Client: The site on sirohydrochlorin cobaltochelatase from Saccharolobus islandicus mixes charged helical surfaces with hydrophobic strand residues and polar loops. How does an antibody Fv cover the greasy parts while satisfying the charges and hydrogen-bonding groups beside them?

The target is: MLGVLLVLHGSKIPEWKDVGIKYAEYLSRYFNLVEFGFLEFNKPTLSEALSNLLAKGANKIVVVPLLFATGTHFKRDIPRLLGIDGDEKKIQYMGKEIEIIIADPLGFDEKIGEVLVKRVNETYNKNY

The starting Fv is: VH: EVTLKESGPALVKPTQTLTLTCTFSGFSLATQPFRVGWIRQPPGKALEWLANIYSDDLKFYNPSLKNRLTISKDTSKNQVVLTMTNMDPVDTATYYCAYKLITSFEVWGQGTMVTVSS VL: DIQMTQSPSSLSASVGDRVTITCLASEDVSSSLAWYQQKPGKAPKLLIYAADILQSGVPSRFSGSGSGTDYTLTISSLQPEDFATYYCQQLYNLPYTFGGGTKVEIK

A model of the two together, with the target as the first chain:
Amino acid sequence: MLGVLLVLHGSKIPEWKDVGIKYAEYLSRYFNLVEFGFLEFNKPTLSEALSNLLAKGANKIVVVPLLFATGTHFKRDIPRLLGIDGDEKKIQYMGKEIEIIIADPLGFDEKIGEVLVKRVNETYNKNY
Amino acid sequence: EVTLKESGPALVKPTQTLTLTCTFSGFSLATQPFRVGWIRQPPGKALEWLANIYSDDLKFYNPSLKNRLTISKDTSKNQVVLTMTNMDPVDTATYYCAYKLITSFEVWGQGTMVTVSS
Amino acid sequence: DIQMTQSPSSLSASVGDRVTITCLASEDVSSSLAWYQQKPGKAPKLLIYAADILQSGVPSRFSGSGSGTDYTLTISSLQPEDFATYYCQQLYNLPYTFGGGTKVEIK
């Protein structure tokens, strides 16, 4: 059973936290078992979110970072907070084998580029 | 636009089994991921969550009613079904189905009033 | 079970007033909290999810705040159409429990 874990940075600023949660709710329209977890500042934590997925019977976890690129959070913090090494790990949970794979960060994507173009055009048209 | 509609009997005698159906419009249960819940509200009282079903047939029940509730889906009819056994007058309530996201029940049916009396 | 204590149970206010409704959870619900509006004879309508995120199509006079165990729904300027009962619900742990409701009456 697939579980999706969206990784959010977290923020003391509610608007930044809320944007992250909106992306998790968007994913929940496409996948049954979706949880979100924060690296810092907010609850639930990454480990709490993973535990919730496992408690609901997920046994194949795709960890999706809402990050633009690889960095300290992607290379060090996400694996450490999940208790895994590398991109794939098989662990035992209550007598069941669980697989965890960390997806690549967003990086460059033309769909993200399309949003940037839209922002430029909307701002220009409204102001000039 | 996603809409939900409850259907079932308005009157049930004590000890009978209640069967309620939630029918989706504007959303295909056969092709899209979903989470559907049932919630009831006795007249003039608070809302009480009863059960959830997920598209992968994962089911959760309110522990206080677990032995009386069965939730199922019929995706070919675009329906979710709740069955509640051994009805009692205290079970008189409006029964709602609702579409669940992570942090809310986003869309609710109009509700169906079920009265349990002799 | 996580108990949700909602206060006040009822209130009367005038059009234009600022209205505040509170919801206290018996344990940390990690902002997994929704607010609903229910008018007589109608189904609940989602106002706020994740404690402070406004549902699409809901007027901006509604706002949510709080974290941990303490949560608040605020109506910044009460309108005649806001006469309703308001419920909070935690969606952190099963069973998903509701507050007892707050009935808002317009003077």
């Amino acid at each position: 059973m697939l579980g999706v874990l969206l990784v959010l940075h977290g923020s003391k600023i509610p608007e930044w936290k809320d944007v992250g949660i909106k992306y998790a709710e968007y994913l929940s329209r496409y996948f049954n078992l979706v949880e979100f977890g924060f690296l810092e500042f907010n609850k639930p934590t990454l480990s709490e979110a993973l535990s919730n997925l496992l408690a609901k019977g997920a046994n194949k976890i795709v960890v999706v970072p809402l990050l633009f690129a690889t960095g300290t959070h992607f290379k060090r913090d996400i694996p450490r907070l999940l208790g895994i090494d590398g991109d794939e790990k098989k662990i035992q949970y209550m007598g069941k084998e669980i697989e965890i794979i960390i997806a690549d960060p967003l990086g460059f994507d033309e769909k993200i580029g399309e949003v940037l173009v839209k922002r430029v055009n909307e701002t220009y048209n409204k102001n000039y | 636009e996603v809409t939900l509609k409850e259907s079932g009997p308005a009157l049930v005698k004590p000890t009978q089994t209640l069967t309620l159906t939630c029918t989706f419009s504007g959303f295909s249960l056969a092709t899209q991921p979903f989470r559907v819940g049932w919630i009831r509200q006795p007249p003039g009282k608070a809302l009480e969550w009863l059960a959830n079903i997920y598209s992968d047939d994962l089911k959760f029940y309110n522990p206080s009613l677990k032995n009386r509730l069965t939730i199922s889906k019929d995706t070919s009819k675009n329906q979710v079904v709740l069955t509640m056994t051994n009805m009692d007058p205290v079970d008189t309530a409006t029964y709602y189905c609702a579409y669940k996201l992570i942090t809310s029940f986003e869309v609710w049916g109009q509700g169906t009033m079920v009265t349990v009396s002799s | 079970d996580i108990q949700m204590t909602q206060s006040p149970s009822s209130l009367s206010a005038s059009v234009g007033d600022r209205v505040t409704i509170t919801c206290l959870a018996s344990e940390d619900v990690s902002s997994s909290l929704a607010w609903y509006q229910q008018k007589p004879g109608k189904a609940p309508k989602l106002l706020i999810y994740a404690a402070d995120i406004l549902q699409s199509g809901v007027p901006s006079r509604f706002s949510g705040s709080g974290s941990g165990t303490d949560y608040t729904l605020t109506i910044s300027s009460l309108q005649p159409e806001d006469f309703a009962t308001y419920y909070c619900q935690q969606l952190y742990n099963l069973p998903y429990t509701f507050g007892g409701g707050t009935k808002v009456e317009i003077k």

Consultant: We can compare each variant with the reference, the best design so far, which changes only when I say so. All structures and effects on binding are computed from a model of the interface, not measured. H: and L: mark the binder's heavy and light chains, and target residues have no prefix. Numbering is sequential along each chain.

Client: How does H:D56N alter the interaction?

Consultant: The predicted interaction is diminished. Either side chain at this CDR-H2 position rests against N32, but CDR-H3 loses contacts with E25, S28 and R29. Those losses may outweigh new hydrogen bonds elsewhere.

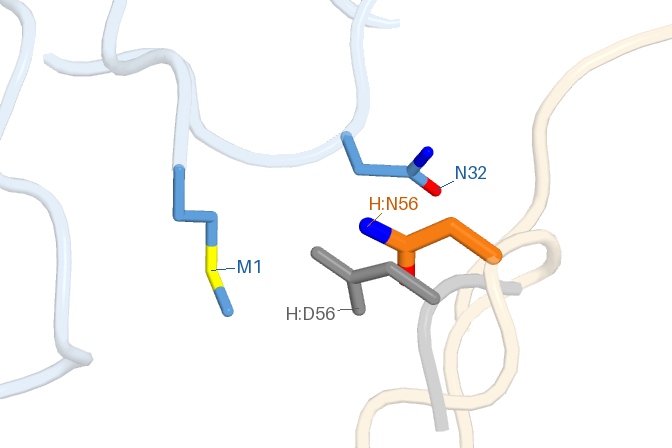
H:D56N beside M1 and N32, with the old side chain gray, the new one orange and target residues blue. These views use one predicted model apiece and draw its polar contacts as dashes; the text counts only contacts that most of the models share.

Client: True or false: H:Y54Q would cost some binding.

Consultant: False; predicted binding is about the same. The CDR-H2 tyrosine lies against N32 and L33, whereas glutamine only grazes that area. The ring's packing therefore seems dispensable.

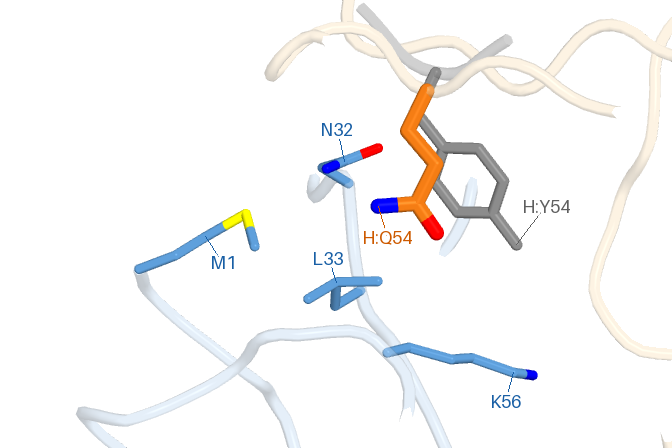
H:Y54Q with M1, N32, L33 and K56.

Client: What's the binding verdict on H:P33I?

Consultant: Indifferent: no real change is predicted. In CDR-H1, proline touches Y30 and F31, and isoleucine adds R29 and N32. However, R29 loses its packing with H:L101 and its salt bridge with H:E106, which may cancel the gain.

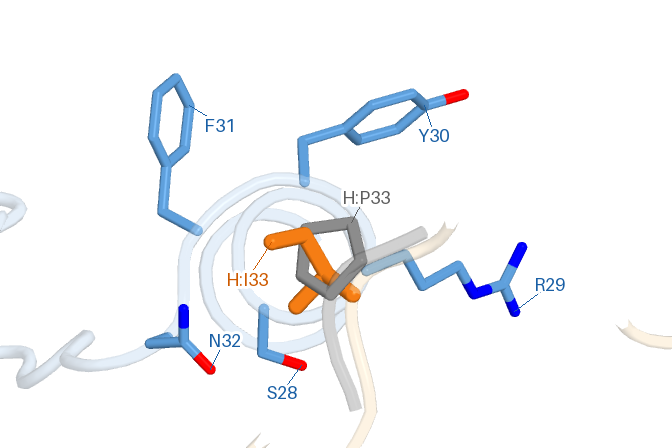
H:P33I with the target stretch from S28 to N32.

Client: What does H:R35N do to the interaction?

Consultant: It diminishes it in the model. This CDR-H1 arginine hydrogen-bonds to the backbone of S28, F31 and N32, where a helix gives way to a loop. Asparagine makes no lasting contact, probably because it is too short.

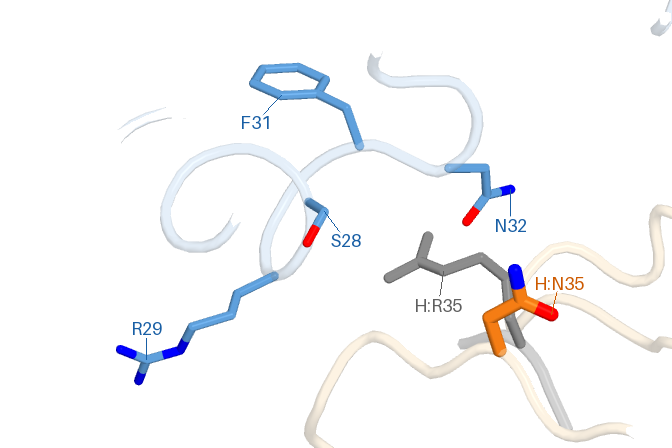
H:R35N with S28, R29, F31 and N32.

Client: True or false: H:T103S would weaken binding.

Consultant: True, and the predicted loss is large. The CDR-H3 threonine hydrogen-bonds to E25 through both backbone and side chain, and leans on F36. Serine keeps the hydroxyl but lacks the methyl, which may supply packing and orient that hydroxyl. The variant has no reliable modelled placement to confirm this.

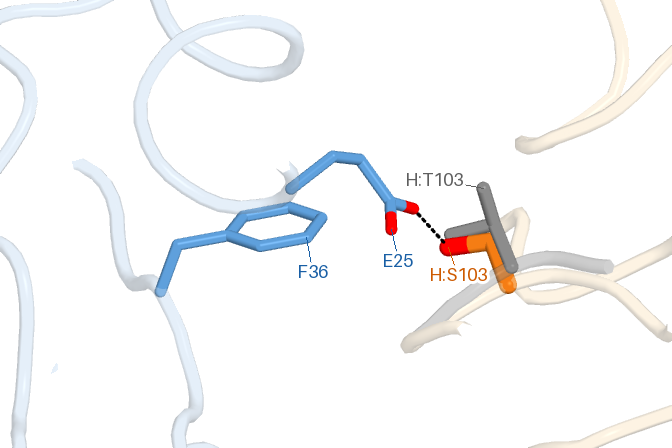
H:T103S with E25 and F36.

Client: What's the verdict on L:S30W?

Consultant: Unfavorable: weaker predicted binding. Tryptophan in CDR-L1 touches K43, as serine does, while H:I102 and H:T103 both lose contact with F36. The bulky ring may nudge CDR-H3 off that hydrophobic patch.

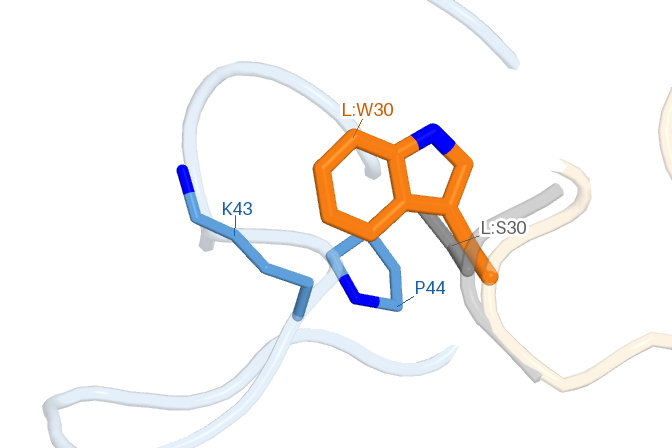
L:S30W with K43 and P44.

Client: How does L:A50Q affect the interaction?

Consultant: It is predicted to be greatly diminished. The CDR-L2 alanine sits against I21 on the helix. With glutamine the model finds no trustworthy arrangement, so I can only infer that a longer, polar group fits poorly against this hydrophobic neighbor.

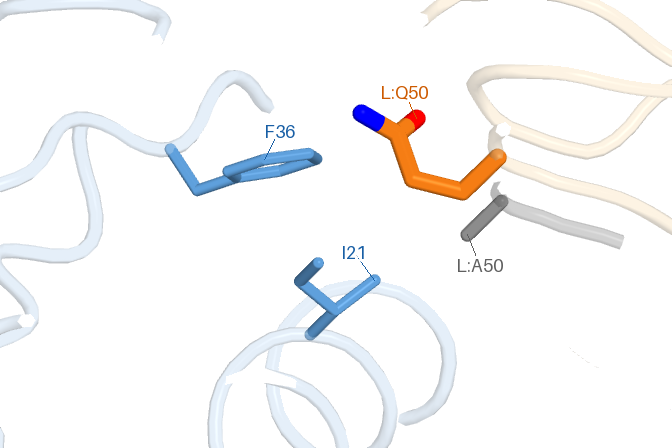
L:A50Q with I21 and F36.

Client: True or false: H:R35K would cost some binding.

Consultant: False; it gains predicted binding and becomes the reference. Lysine keeps the hydrogen bonds to the S28 and F31 backbone, gives up the one to N32, and adds one to the S28 side chain. Its compact charged tip may fit the helix end better than arginine's broad one, while keeping the reach that asparagine lacks.

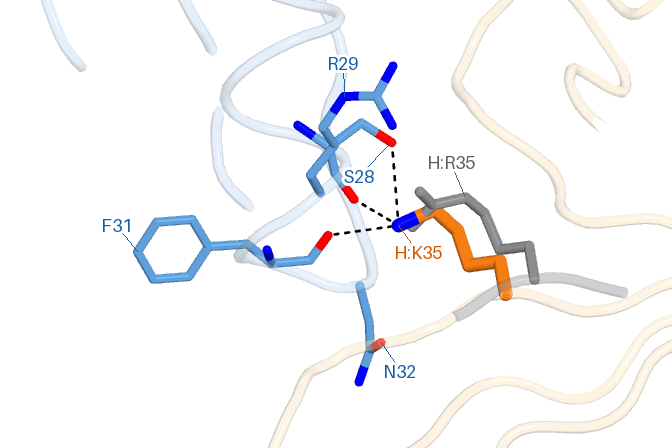
H:R35K with S28, R29, F31 and N32.

Client: And the verdict on L:S32Y?

Consultant: Favorable: stronger predicted binding, so this is the new reference. Serine at this CDR-L1 position has no stable contact. Tyrosine hydrogen-bonds to E35 and lies against E35, F36 and P44. It appears to span a gap, offering a ring to the nonpolar surface and a hydroxyl to the carboxylate.

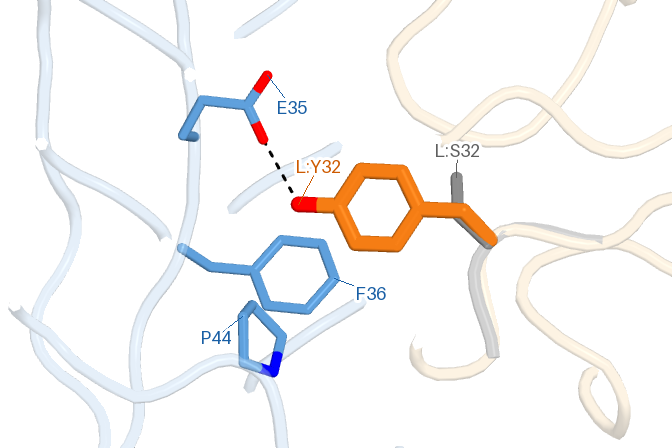
L:S32Y with E35, F36 and P44.

Client: How does H:L101I change the interaction?

Consultant: The modelled interaction is sharply diminished. Leucine in CDR-H3 rests on R29, whereas isoleucine meets E25, and the hydrogen bonds of H:K35 rearrange. Branching nearer the backbone may redirect the side chain and disturb its neighbors, even at equal size.

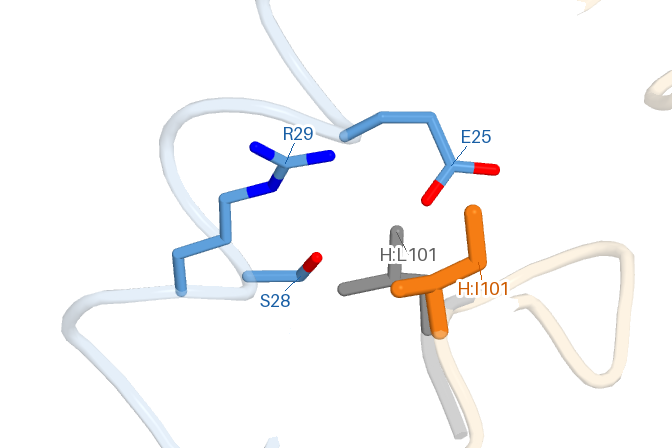
H:L101I with E25, S28 and R29.

Client: True or false: H:P33V would lose some binding.

Consultant: False; a slight gain is predicted, and it becomes the reference. Proline by now touches only Y30, while valine reaches R29, Y30, F31 and N32. Isoleucine covers the same residues, but valine leaves the R29 salt bridge intact. Its smaller size may help, though the two substitutions are made in different backgrounds.

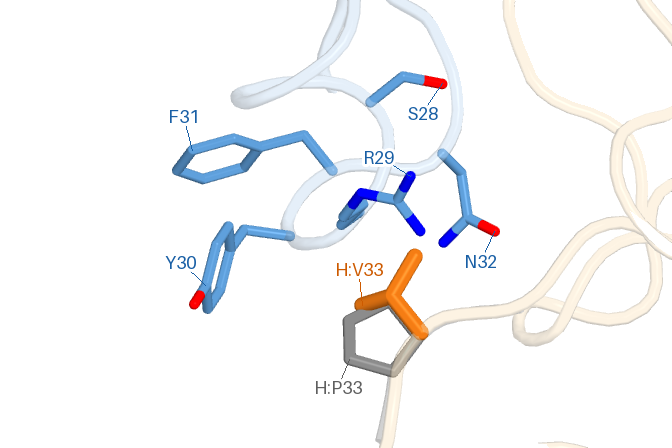
H:P33V with the target stretch from S28 to N32.

Client: What's the binding verdict on H:L101E?

Consultant: Unfavorable: much weaker computed binding. Glutamate gains a hydrogen bond to S28, but gives up leucine's packing on R29 and brings negative charge close to E25. The H:E106 salt bridge also disappears. Repulsion probably adds to the cost of losing leucine's fit.

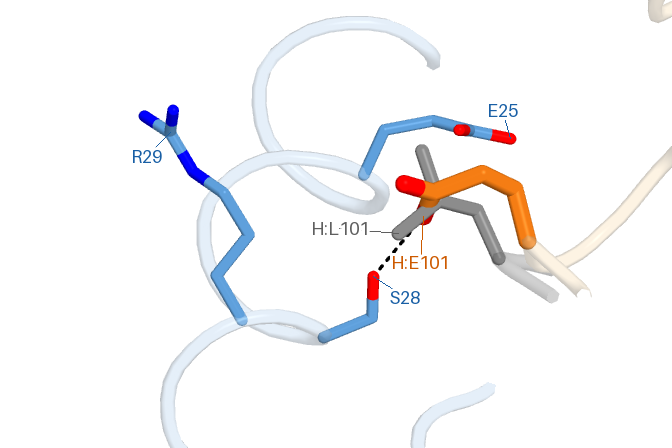
H:L101E with E25, S28 and R29.

Client: How does H:E106D alter the interaction?

Consultant: The prediction is a greatly diminished interaction. Both acids form a salt bridge from CDR-H3 to R29, so that contact alone doesn't explain it. The shorter side chain may pull the binder out of position, since H:K35 loses its bond to the S28 side chain and H:L58 shifts from M1 and L33 to K56.

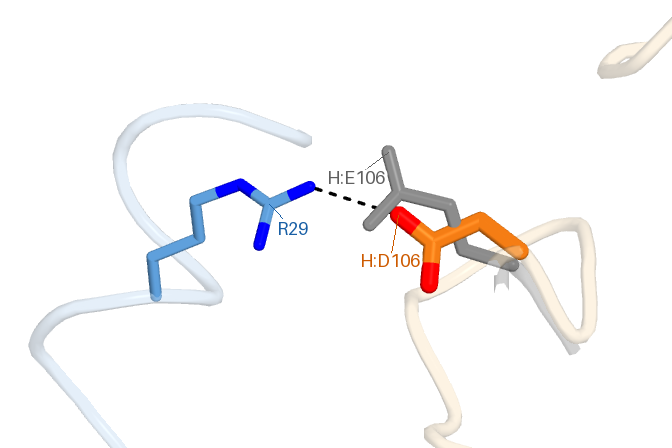
H:E106D with R29.

Client: True or false: H:D56N, made on the present reference, would cost binding.

Consultant: False; it gains predicted binding and becomes the reference. Asparagine keeps the packing against N32 and now adds a backbone hydrogen bond to it. The same substitution is unfavorable in the starting design, so the intervening changes may position the loop to make that bond. No variant shows which of them matters.

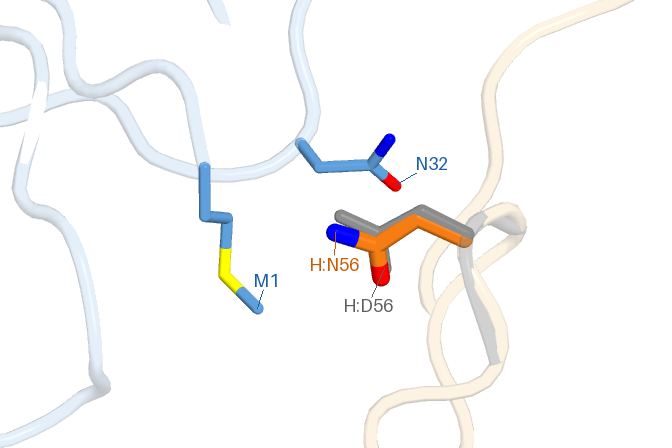
H:D56N with M1 and N32.

Client: What's the verdict on L:Y49E?

Consultant: Unfavorable: far weaker binding is expected. This framework tyrosine lies against E25. Glutamate would replace the ring with a like charge beside that acid. Repulsion is plausible, but the modelled complex is too uncertain to show it.

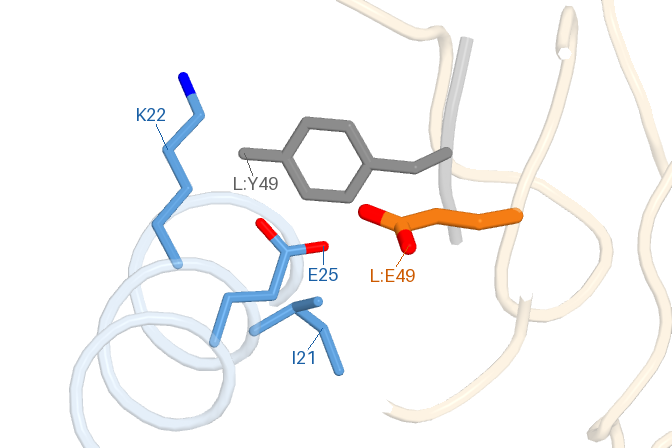
L:Y49E with I21, K22 and E25.

Client: What does H:V33R do to the interaction?

Consultant: It is strongly diminished in the prediction. Of valine's contacts from R29 to N32, arginine keeps only Y30, and H:S55 and H:N56 lose their backbone hydrogen bonds to N32. A long, charged side chain seems unable to settle here without unseating CDR-H2.

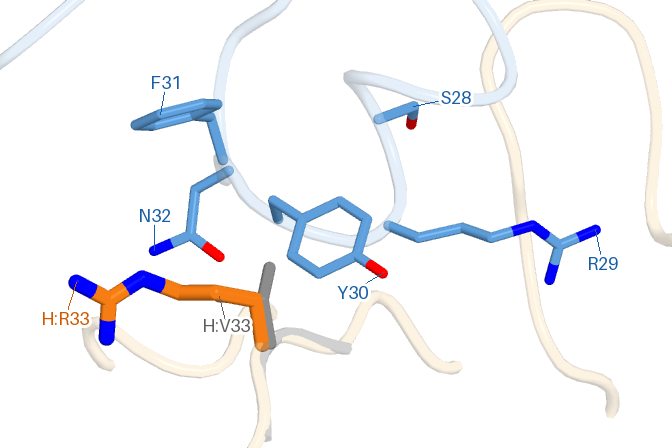
H:V33R with the target stretch from S28 to N32.

Client: True or false: H:E106W would cost some binding.

Consultant: True, a large loss is predicted. Tryptophan cannot replace glutamate's salt bridge to R29, and its bulk may also interfere. No dependable structure emerges to separate those effects.

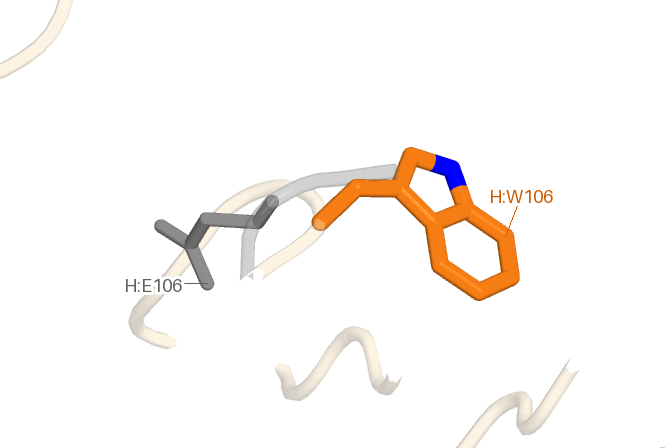
H:E106W, with the previous binder laid onto the new pose.

Client: Which design is best overall?

Consultant: The one carrying H:P33V, H:R35K, H:D56N and L:S32Y. It is predicted to bind far better than the start, with a confidently modelled interface.

Its sequence is: VH: EVTLKESGPALVKPTQTLTLTCTFSGFSLATQVFKVGWIRQPPGKALEWLANIYSNDLKFYNPSLKNRLTISKDTSKNQVVLTMTNMDPVDTATYYCAYKLITSFEVWGQGTMVTVSS VL: DIQMTQSPSSLSASVGDRVTITCLASEDVSSYLAWYQQKPGKAPKLLIYAADILQSGVPSRFSGSGSGTDYTLTISSLQPEDFATYYCQQLYNLPYTFGGGTKVEIK

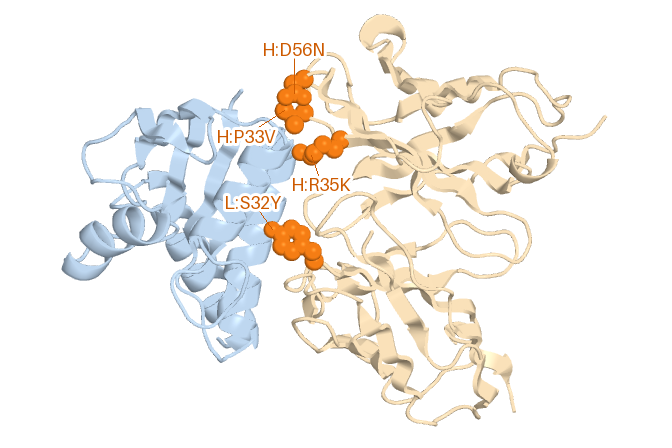
The whole final complex, with the target pale blue, the binder pale orange and side chains that differ from the start as orange spheres.

Client: So what does this target want from a binder?

Consultant: Along the helix, the predictions favor a closely fitted CDR-H3: leucine at H:101 against S28 and R29, threonine at H:103 on E25 and F36, and glutamate at H:106 paired with R29. H:I102 spans helix and strand, though no variant tests it. Beside them, the models prefer tyrosine at L:49 and a small alanine at L:50.

At the helix end and its loop, they favor compact valine at H:33, lysine donating hydrogen bonds from H:35 and, in this background, asparagine at H:56 against N32. Tyrosine at L:32 extends the interface to E35, F36 and P44, while H:54 tolerates glutamine.

They disfavor acids near E25, tryptophan at L:30 or H:106, glutamine at L:50, arginine at H:33 and a short side chain at H:35. Even conservative substitutions at H:101, H:103 and H:106 carry large predicted costs, so length and branching there appear to matter alongside charge and polarity.